Notes on a minibinder for an Aliarcobacter butzleri TonB-dependent receptor

The starting design was a 63-residue minibinder, modelled against a TonB-dependent receptor domain-containing protein from Aliarcobacter butzleri, possibly just one domain of it. All structures and binding changes here were computed, and none was measured in the lab.

Target sequence: MESVAYGTGGSKYYTSENLDKVDINGVEVNLDYKFTETFDTRFNLTYLDTEDKNINKELTYTPSLSASLNLNYKLLDDLTSNIALRYIGKQYEDQANDNKLDDYTLVDLGLNYNINKITSIYGGVDNIFDKKVDERVNINVGTYYFAGVKVNF

Starting design: PTLYIFFYFGDGGLFLFIYLEEEEEEFYFFFSFFFKKKKPSPKKKFLYPKNQFKNKIRFLKKN

The binder's first strand lay alongside the target's last, with binder P1, L3, I5, F7 and F9 making backbone hydrogen bonds to target F153, V151, V149, A147 and Y145, respectively. Just beyond that strand, binder G12, G13 and F15 gathered around target Y144. The binder's helix crossed the face of the target sheet, where Q52 hydrogen-bonded to target R86 and D126, and K56 formed a salt bridge with D126. Binder F59 rested on a polar patch around target N82, and L60 lay against target N112 and Y122. Each variant was compared with the working design, meaning the best one up to that point. All changes refer to binder positions.

1. Entry for G12->T + F30->K: relative to the starting design, predicted binding deteriorated. The variant could not be placed on the target with confidence. Binder G12, in the loop after the first strand, had offered a backbone hydrogen bond to target Y144, while F30, in the third strand, had no stable contact. Glycine can adopt turn geometries that a branched threonine resists, so the loop may have been distorted. Losing F30 could equally have disturbed the binder's own fold. Neither change was kept.

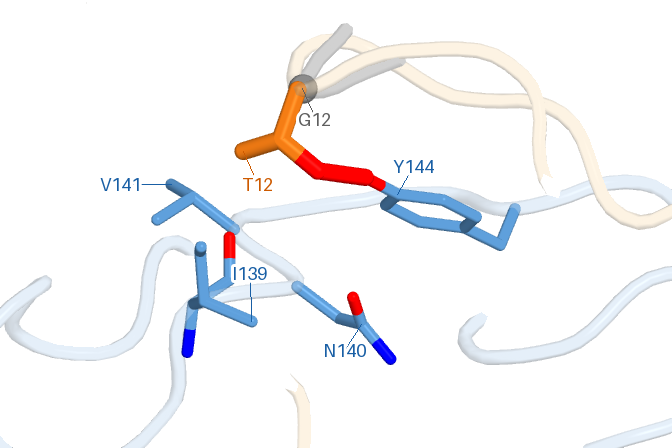
G12->T near target I139, N140, V141 and Y144, with the old side chain in gray, the new one in orange and target residues in blue. Throughout, dashed lines are the polar contacts of just the one model drawn; a bond that most other predictions lack is treated as absent in the text.

2. F7->L + L20->F probably made no difference to predicted binding. Binder position 7 held target A147 through its backbone, which leucine did just as phenylalanine had. In the second strand, the new F20 only grazed target F153. Elsewhere, binder F15 picked up target N140 and binder F59 let go of target N72. The ring at position 7 seemed dispensable, and the working design stayed as it was.

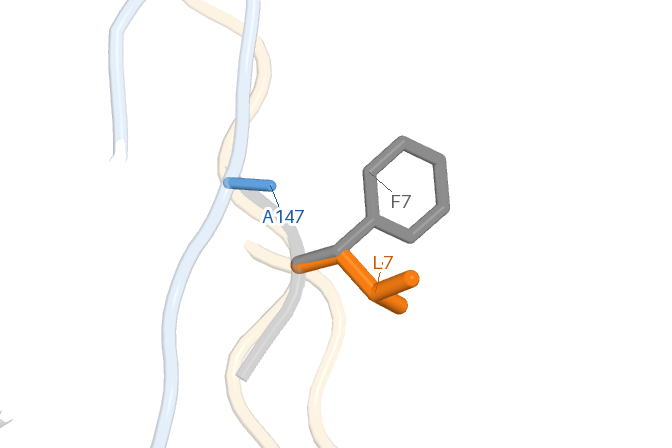
F7->L beside target A147.

3. A quick pass on F9->M + Y28->N suggested weaker binding in the model. Binder M9 kept the backbone bond to target Y145 but lost the side-chain packing that F9 had made there. A flexible methionine may have settled less readily against the tyrosine ring. Position 28, in the third strand, made no lasting target contact either way, though an effect on the fold remained possible. The pair was dropped.

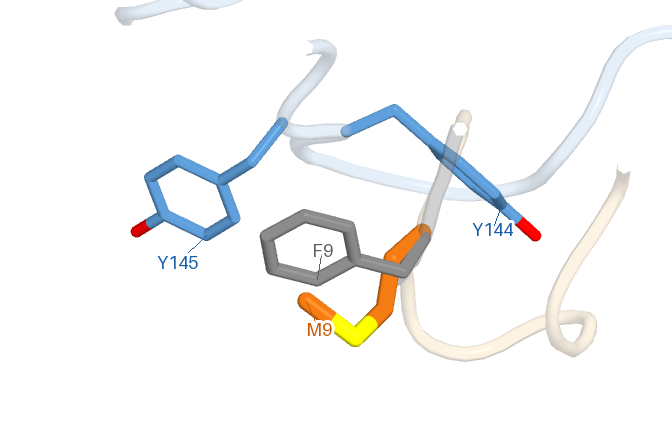
F9->M beside target Y144 and Y145.

4. My reading of the prediction was that Y8->Q + G10->S weakened binding. Both first-strand positions actually gained contacts. Binder Q8 touched target Y144 as well as F146, and S10 hydrogen-bonded to target N140 and leaned on Y144. However, the pose shifted, binder G12 and F15 lost their hold on target Y144, and binder I5 lost its backbone bond to target Y122. The new contacts apparently did not make up for those displaced, and the changes were not retained.

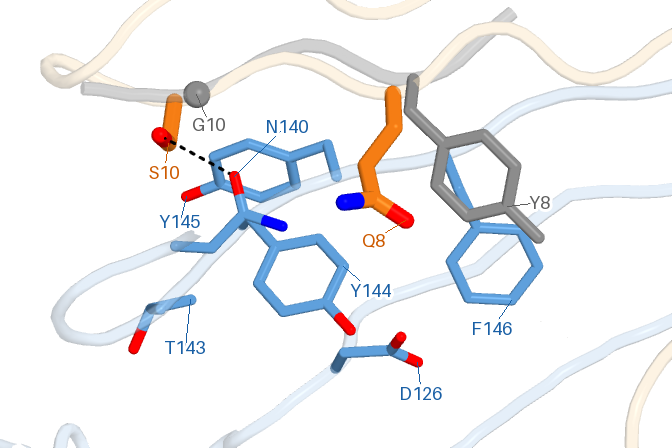
Y8->Q + G10->S among target D126, N140, Y144 and F146.

5. In mutant F6->Y + F15->A, predicted target binding was diminished. No reliable pose emerged. Binder F6, in the first strand, had lain against target Y122, and F15, in the second, against target Y144. Alanine removed the ring that had covered Y144, which was a plausible cause, but the added hydroxyl at position 6 could not be ruled out. The starting design remained in place.

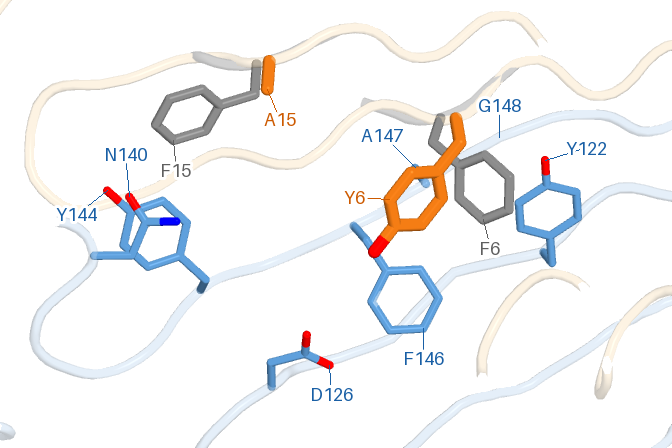
F6->Y + F15->A with target Y122, Y144, F146 and G148.

6. For variant G12->H + F15->I + F30->D, predicted affinity was lower than for the working design. The binder again had no dependable placement. These changes altered both the loop glycine and the phenylalanine that met target Y144, and put a charge into the third strand. The result fitted a need for glycine at 12 and a ring at 15. Still, both glycine replacements had come with a charged residue at 30, so the causes stayed entangled. Nothing was carried forward.

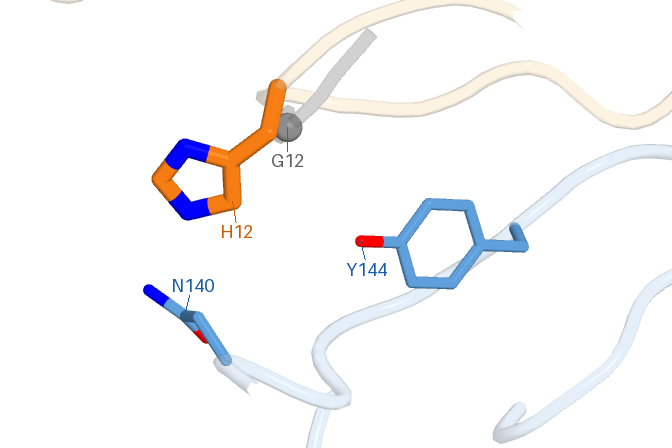
G12->H near target N140 and Y144.

7. Entry for L47->V + Q52->E + L60->D: computed binding deteriorated. The model found no convincing arrangement for this altered helix. Binder L47 had made no regular target contact, but Q52 had bridged target R86 and D126, and L60 had nestled against target N112 and Y122. Glutamate at 52 could suit the arginine yet repel the aspartate, and aspartate at 60 would put a charge where a hydrophobic side chain had packed. Either could have been responsible, and the variant was set aside.

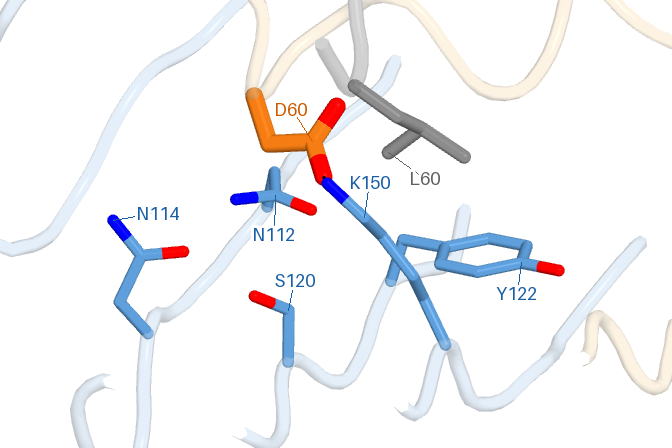
L60->D near target N112, N114, Y122 and K150.

8. P40->W + F59->Y probably left predicted binding about where it was. Binder W40, in the loop before the helix, rested on target I139 as proline had. Y59 kept most of the phenylalanine's packing and added hydrogen bonds to target T80, while binder K38 gained a salt bridge with target E135. These polar additions brought no evident benefit, perhaps because such groups must give up water to pair. The working design was unchanged.

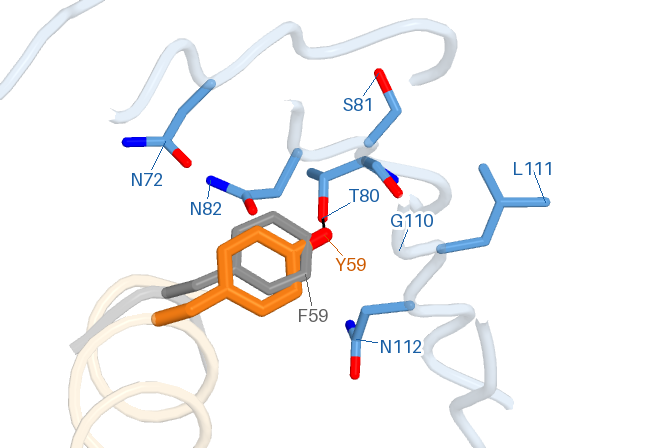
F59->Y against target N72, T80, S81, N82 and N112.

9. On a quick pass, F9->I + K45->H + N63->Q seemed to help predicted binding. Binder I9 preserved both the backbone bond and the packing on target Y145, unlike the earlier methionine. Isoleucine favors strands, which may have helped. H45, in the helix, only brushed target N138, and the terminal Q63 retained contact with target T80 and N112 but lost the backbone bond to N114. Binder K56 and F59 now reached target Y122, and L60 packed against target K150, although I5 lost its bond to Y122. No single change could be credited, and all three entered the working design.

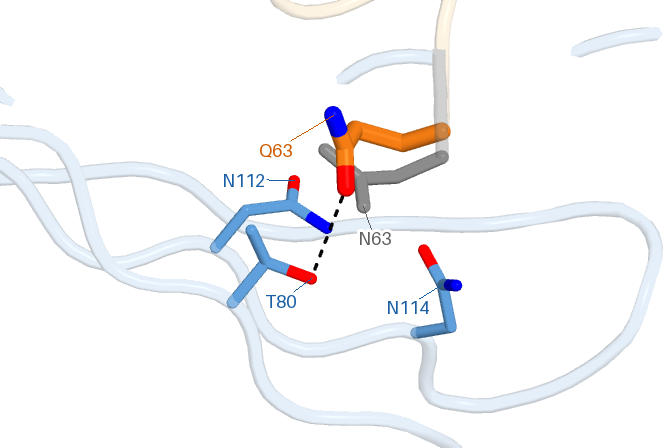
N63->Q beside target T80, N112 and N114.

10. I took the prediction to mean that F6->Q + F59->W strengthened binding. Binder Q6 stayed against target Y122, added a hydrogen bond to it and touched F146. W59 hydrogen-bonded to target N72 and spread over S81, N82, G110, L111 and N112, leaving T80 and Y122. An indole offers a broad face and a hydrogen-bond donor, which plausibly suited a polar patch with room above a glycine. The pose shifted, bringing binder Y8 onto target D126 and binder Y48 into a hydrogen bond with target R86, while some packing by binder I5, K56 and R58 was lost. Both changes were kept, their separate shares unknown.

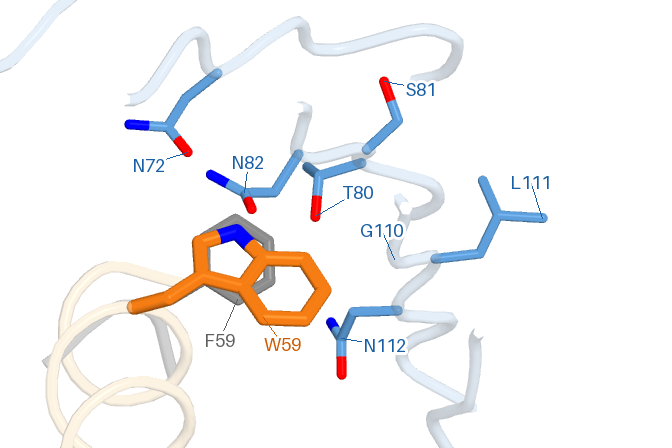
F59->W over target N72, S81, N82, G110, L111 and N112.

11. In mutant T2->D + Q63->L, modelled binding was preserved. Binder D2, in the first strand, kept the hydrogen bond to target N152 but stopped packing on K150, and formed no salt bridge with that lysine. L63 lay on target T80 and N112 without glutamine's hydrogen bond. Binder L60 also lost its backbone bond to target K150. The chain ends appeared forgiving, but with no gain the pair was not adopted.

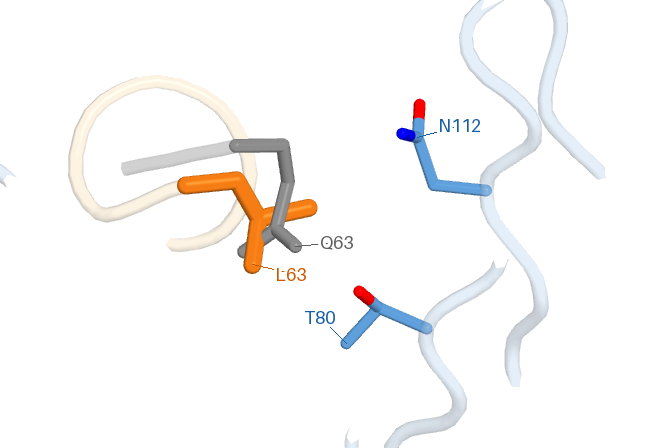
Q63->L beside target T80 and N112.

12. For variant D11->A + W59->Y, predicted affinity was far lower than for the working design. Loop position 11 barely met the target with either side chain. Binder Y59 touched only target N72 and N82, giving up tryptophan's hydrogen bond and its reach across S81 and G110 to N112. Binder Q52 also lost a hydrogen bond to target D108. Since tyrosine had earlier looked comparable to phenylalanine, tryptophan seemed the best fit here, though the alanine may have shared the blame. The working design kept D11 and W59.

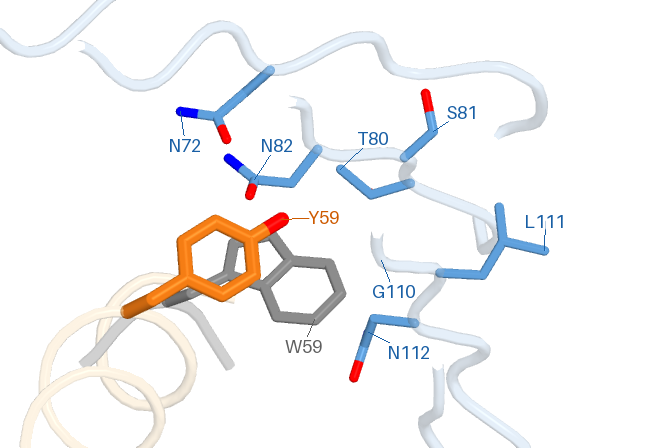
W59->Y over target N72, N82, G110 and N112.

13. Entry for L3->K + P40->R: relative to the working design, predicted binding improved. Binder K3 made the same backbone bond to target V151 as leucine had. R40 packed against target I139, which proline had by then been only skimming. Elsewhere, binder Y4 reached target Y122, Q6 reached target G148, and the H45 backbone bonded to target N140, while P1 and Q63 lost some packing. Neither new charge formed a salt bridge with the target, so the gain may have come from a subtle reseating. Both changes were carried forward.

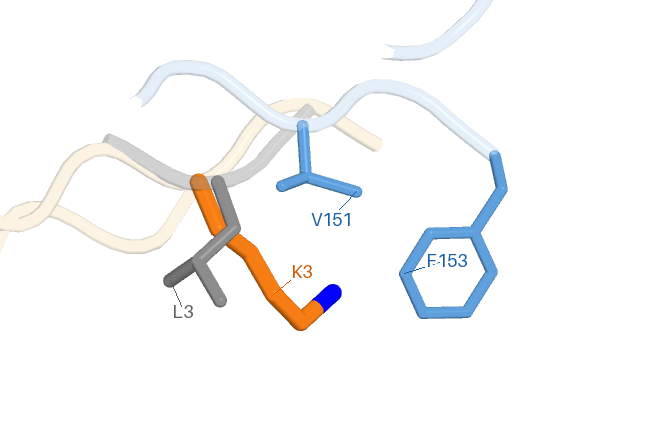
L3->K beside target V151 and F153.

14. F7->Y + D11->A probably impaired binding, going by the prediction. Binder Y7 kept the backbone bond to target A147, and A11 remained at the fringe of target T143 and Y144. Binder L60 lost its backbone bond to target K150, but that had also happened in variant 11 without cost, so the contacts did not explain the decline. D11->A had now appeared in two poorer variants, hinting that aspartate supported the loop's shape. The pair was discarded.

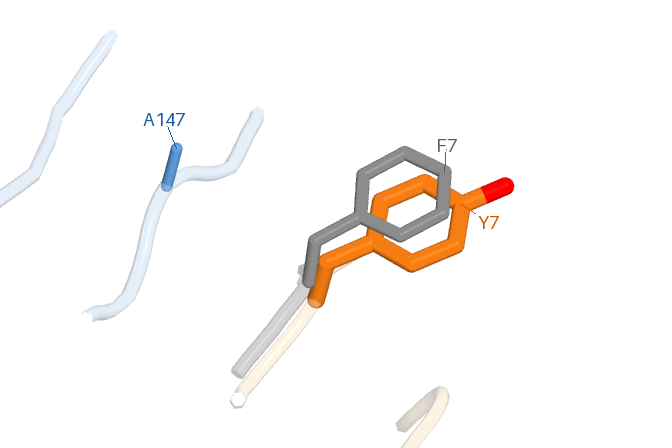
F7->Y beside target A147.

15. A quick pass on P1->G + Q52->R + L60->V pointed to a large loss of predicted binding. The complex had no trustworthy pose. Binder P1 had paired with the backbone of target F153, Q52 had hydrogen-bonded to target R86, D108 and D126, and L60 had packed on target N112 and Y122. Arginine at 52 would bring bulk and positive charge next to R86. Together with the glutamate variant, this suggested that the mixed-charge site preferred a neutral amide, although both variants also changed L60. None of the changes was kept.

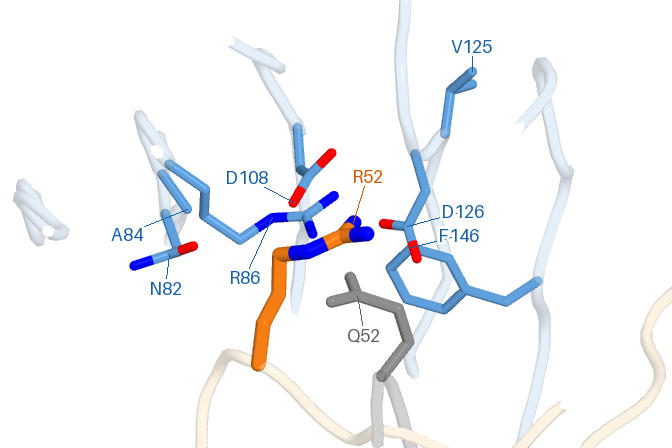
Q52->R near target R86, D108 and D126, with the variant laid onto the earlier design's pose.

16. My interpretation of the model was that K3->L + L60->V weakened binding. Restoring leucine at binder position 3 left the backbone bond to target V151 intact. V60 touched target Y122 and K150, but no longer reached N112 or made the backbone bond to K150. Binder Y4, Y8 and H45 also lost contacts with target Y122, D126 and N140, respectively. Valine is shorter and less suited to a helix than leucine, which may have mattered, as may the reversal at 3. The working design stood.

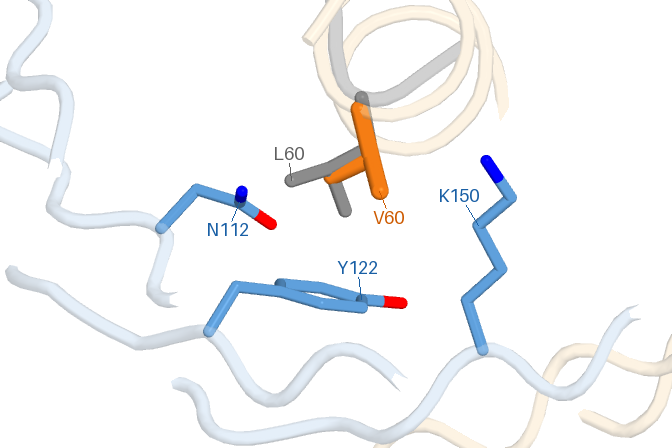
L60->V beside target N112, Y122 and K150.

17. In mutant D11->N + Y48->N + L60->V, computed binding was diminished. Binder Y48, in the helix, had hydrogen-bonded to target R86 and packed against R86, L106, N140 and V141. The much smaller asparagine held none of these. The pose moved, and binder H45 and P49 came away from target N140. V60 again fell short of target N112, while N11 stayed peripheral. Losing the tyrosine looked costly, but it was not tested alone. These changes were not taken up.

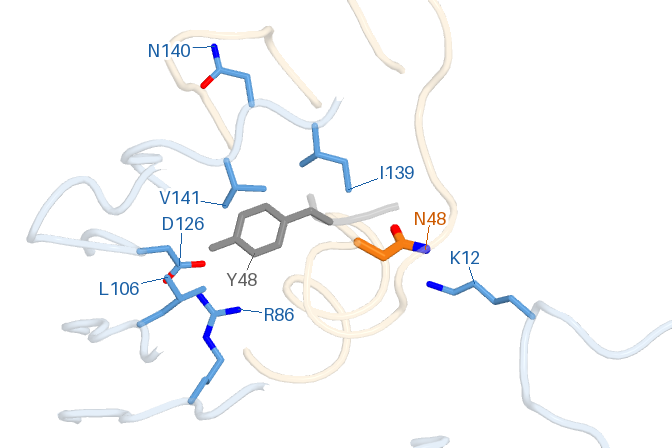
Y48->N near target R86, L106, N140 and V141.

The best design overall was variant 13, which carried L3->K + F6->Q + F9->I + P40->R + K45->H + F59->W + N63->Q. Its predicted binding was far better than the starting design's, and its interface was modelled with confidence.

Final design: PTKYIQFYIGDGGLFLFIYLEEEEEEFYFFFSFFFKKKKRSPKKHFLYPKNQFKNKIRWLKKQ

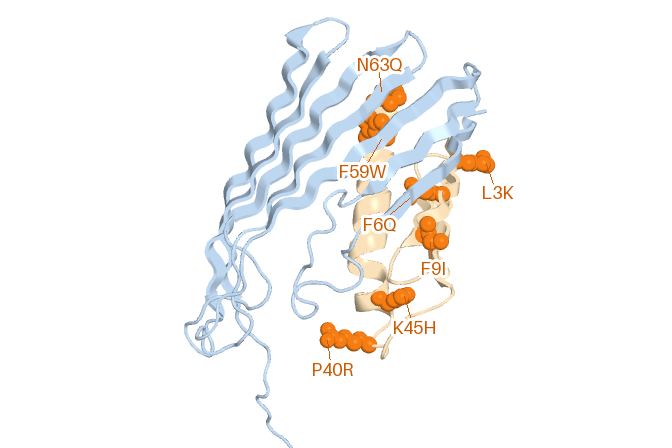
The whole final complex, with the target in pale blue, the binder in pale orange and the side chains that differ from the start as orange spheres.

The predictions favored a binder that extended the target's sheet and laid a helix across its face, though every side-chain preference was inferred from combined changes. Binder positions 1, 3, 5, 7 and 9 supplied the backbone pairing, with isoleucine at 9 also packing on target Y145. Between them, glutamine at 6 offered a hydrogen bond to target Y122, and tyrosine at 8 met target D126, Y144 and F146. Binder G12 and an aromatic ring at 15 held target Y144, with D11 best left in place.

On the helix, the predictions favored tyrosine at 48 against target R86, neutral glutamine at 52 among target R86, D108 and D126, and lysine at 56 paired with D126. They also favored tryptophan at 59 over the patch from target N72 to G110, and leucine at 60 against target N112 and Y122. Binder positions 2, 40 and 63 were more tolerant. Predicted binding fell in variants that put a charge at 52, shortened 48 or 60, gave up W59, disturbed the contacts around target Y144, or replaced the binder's third-strand aromatics with polar residues.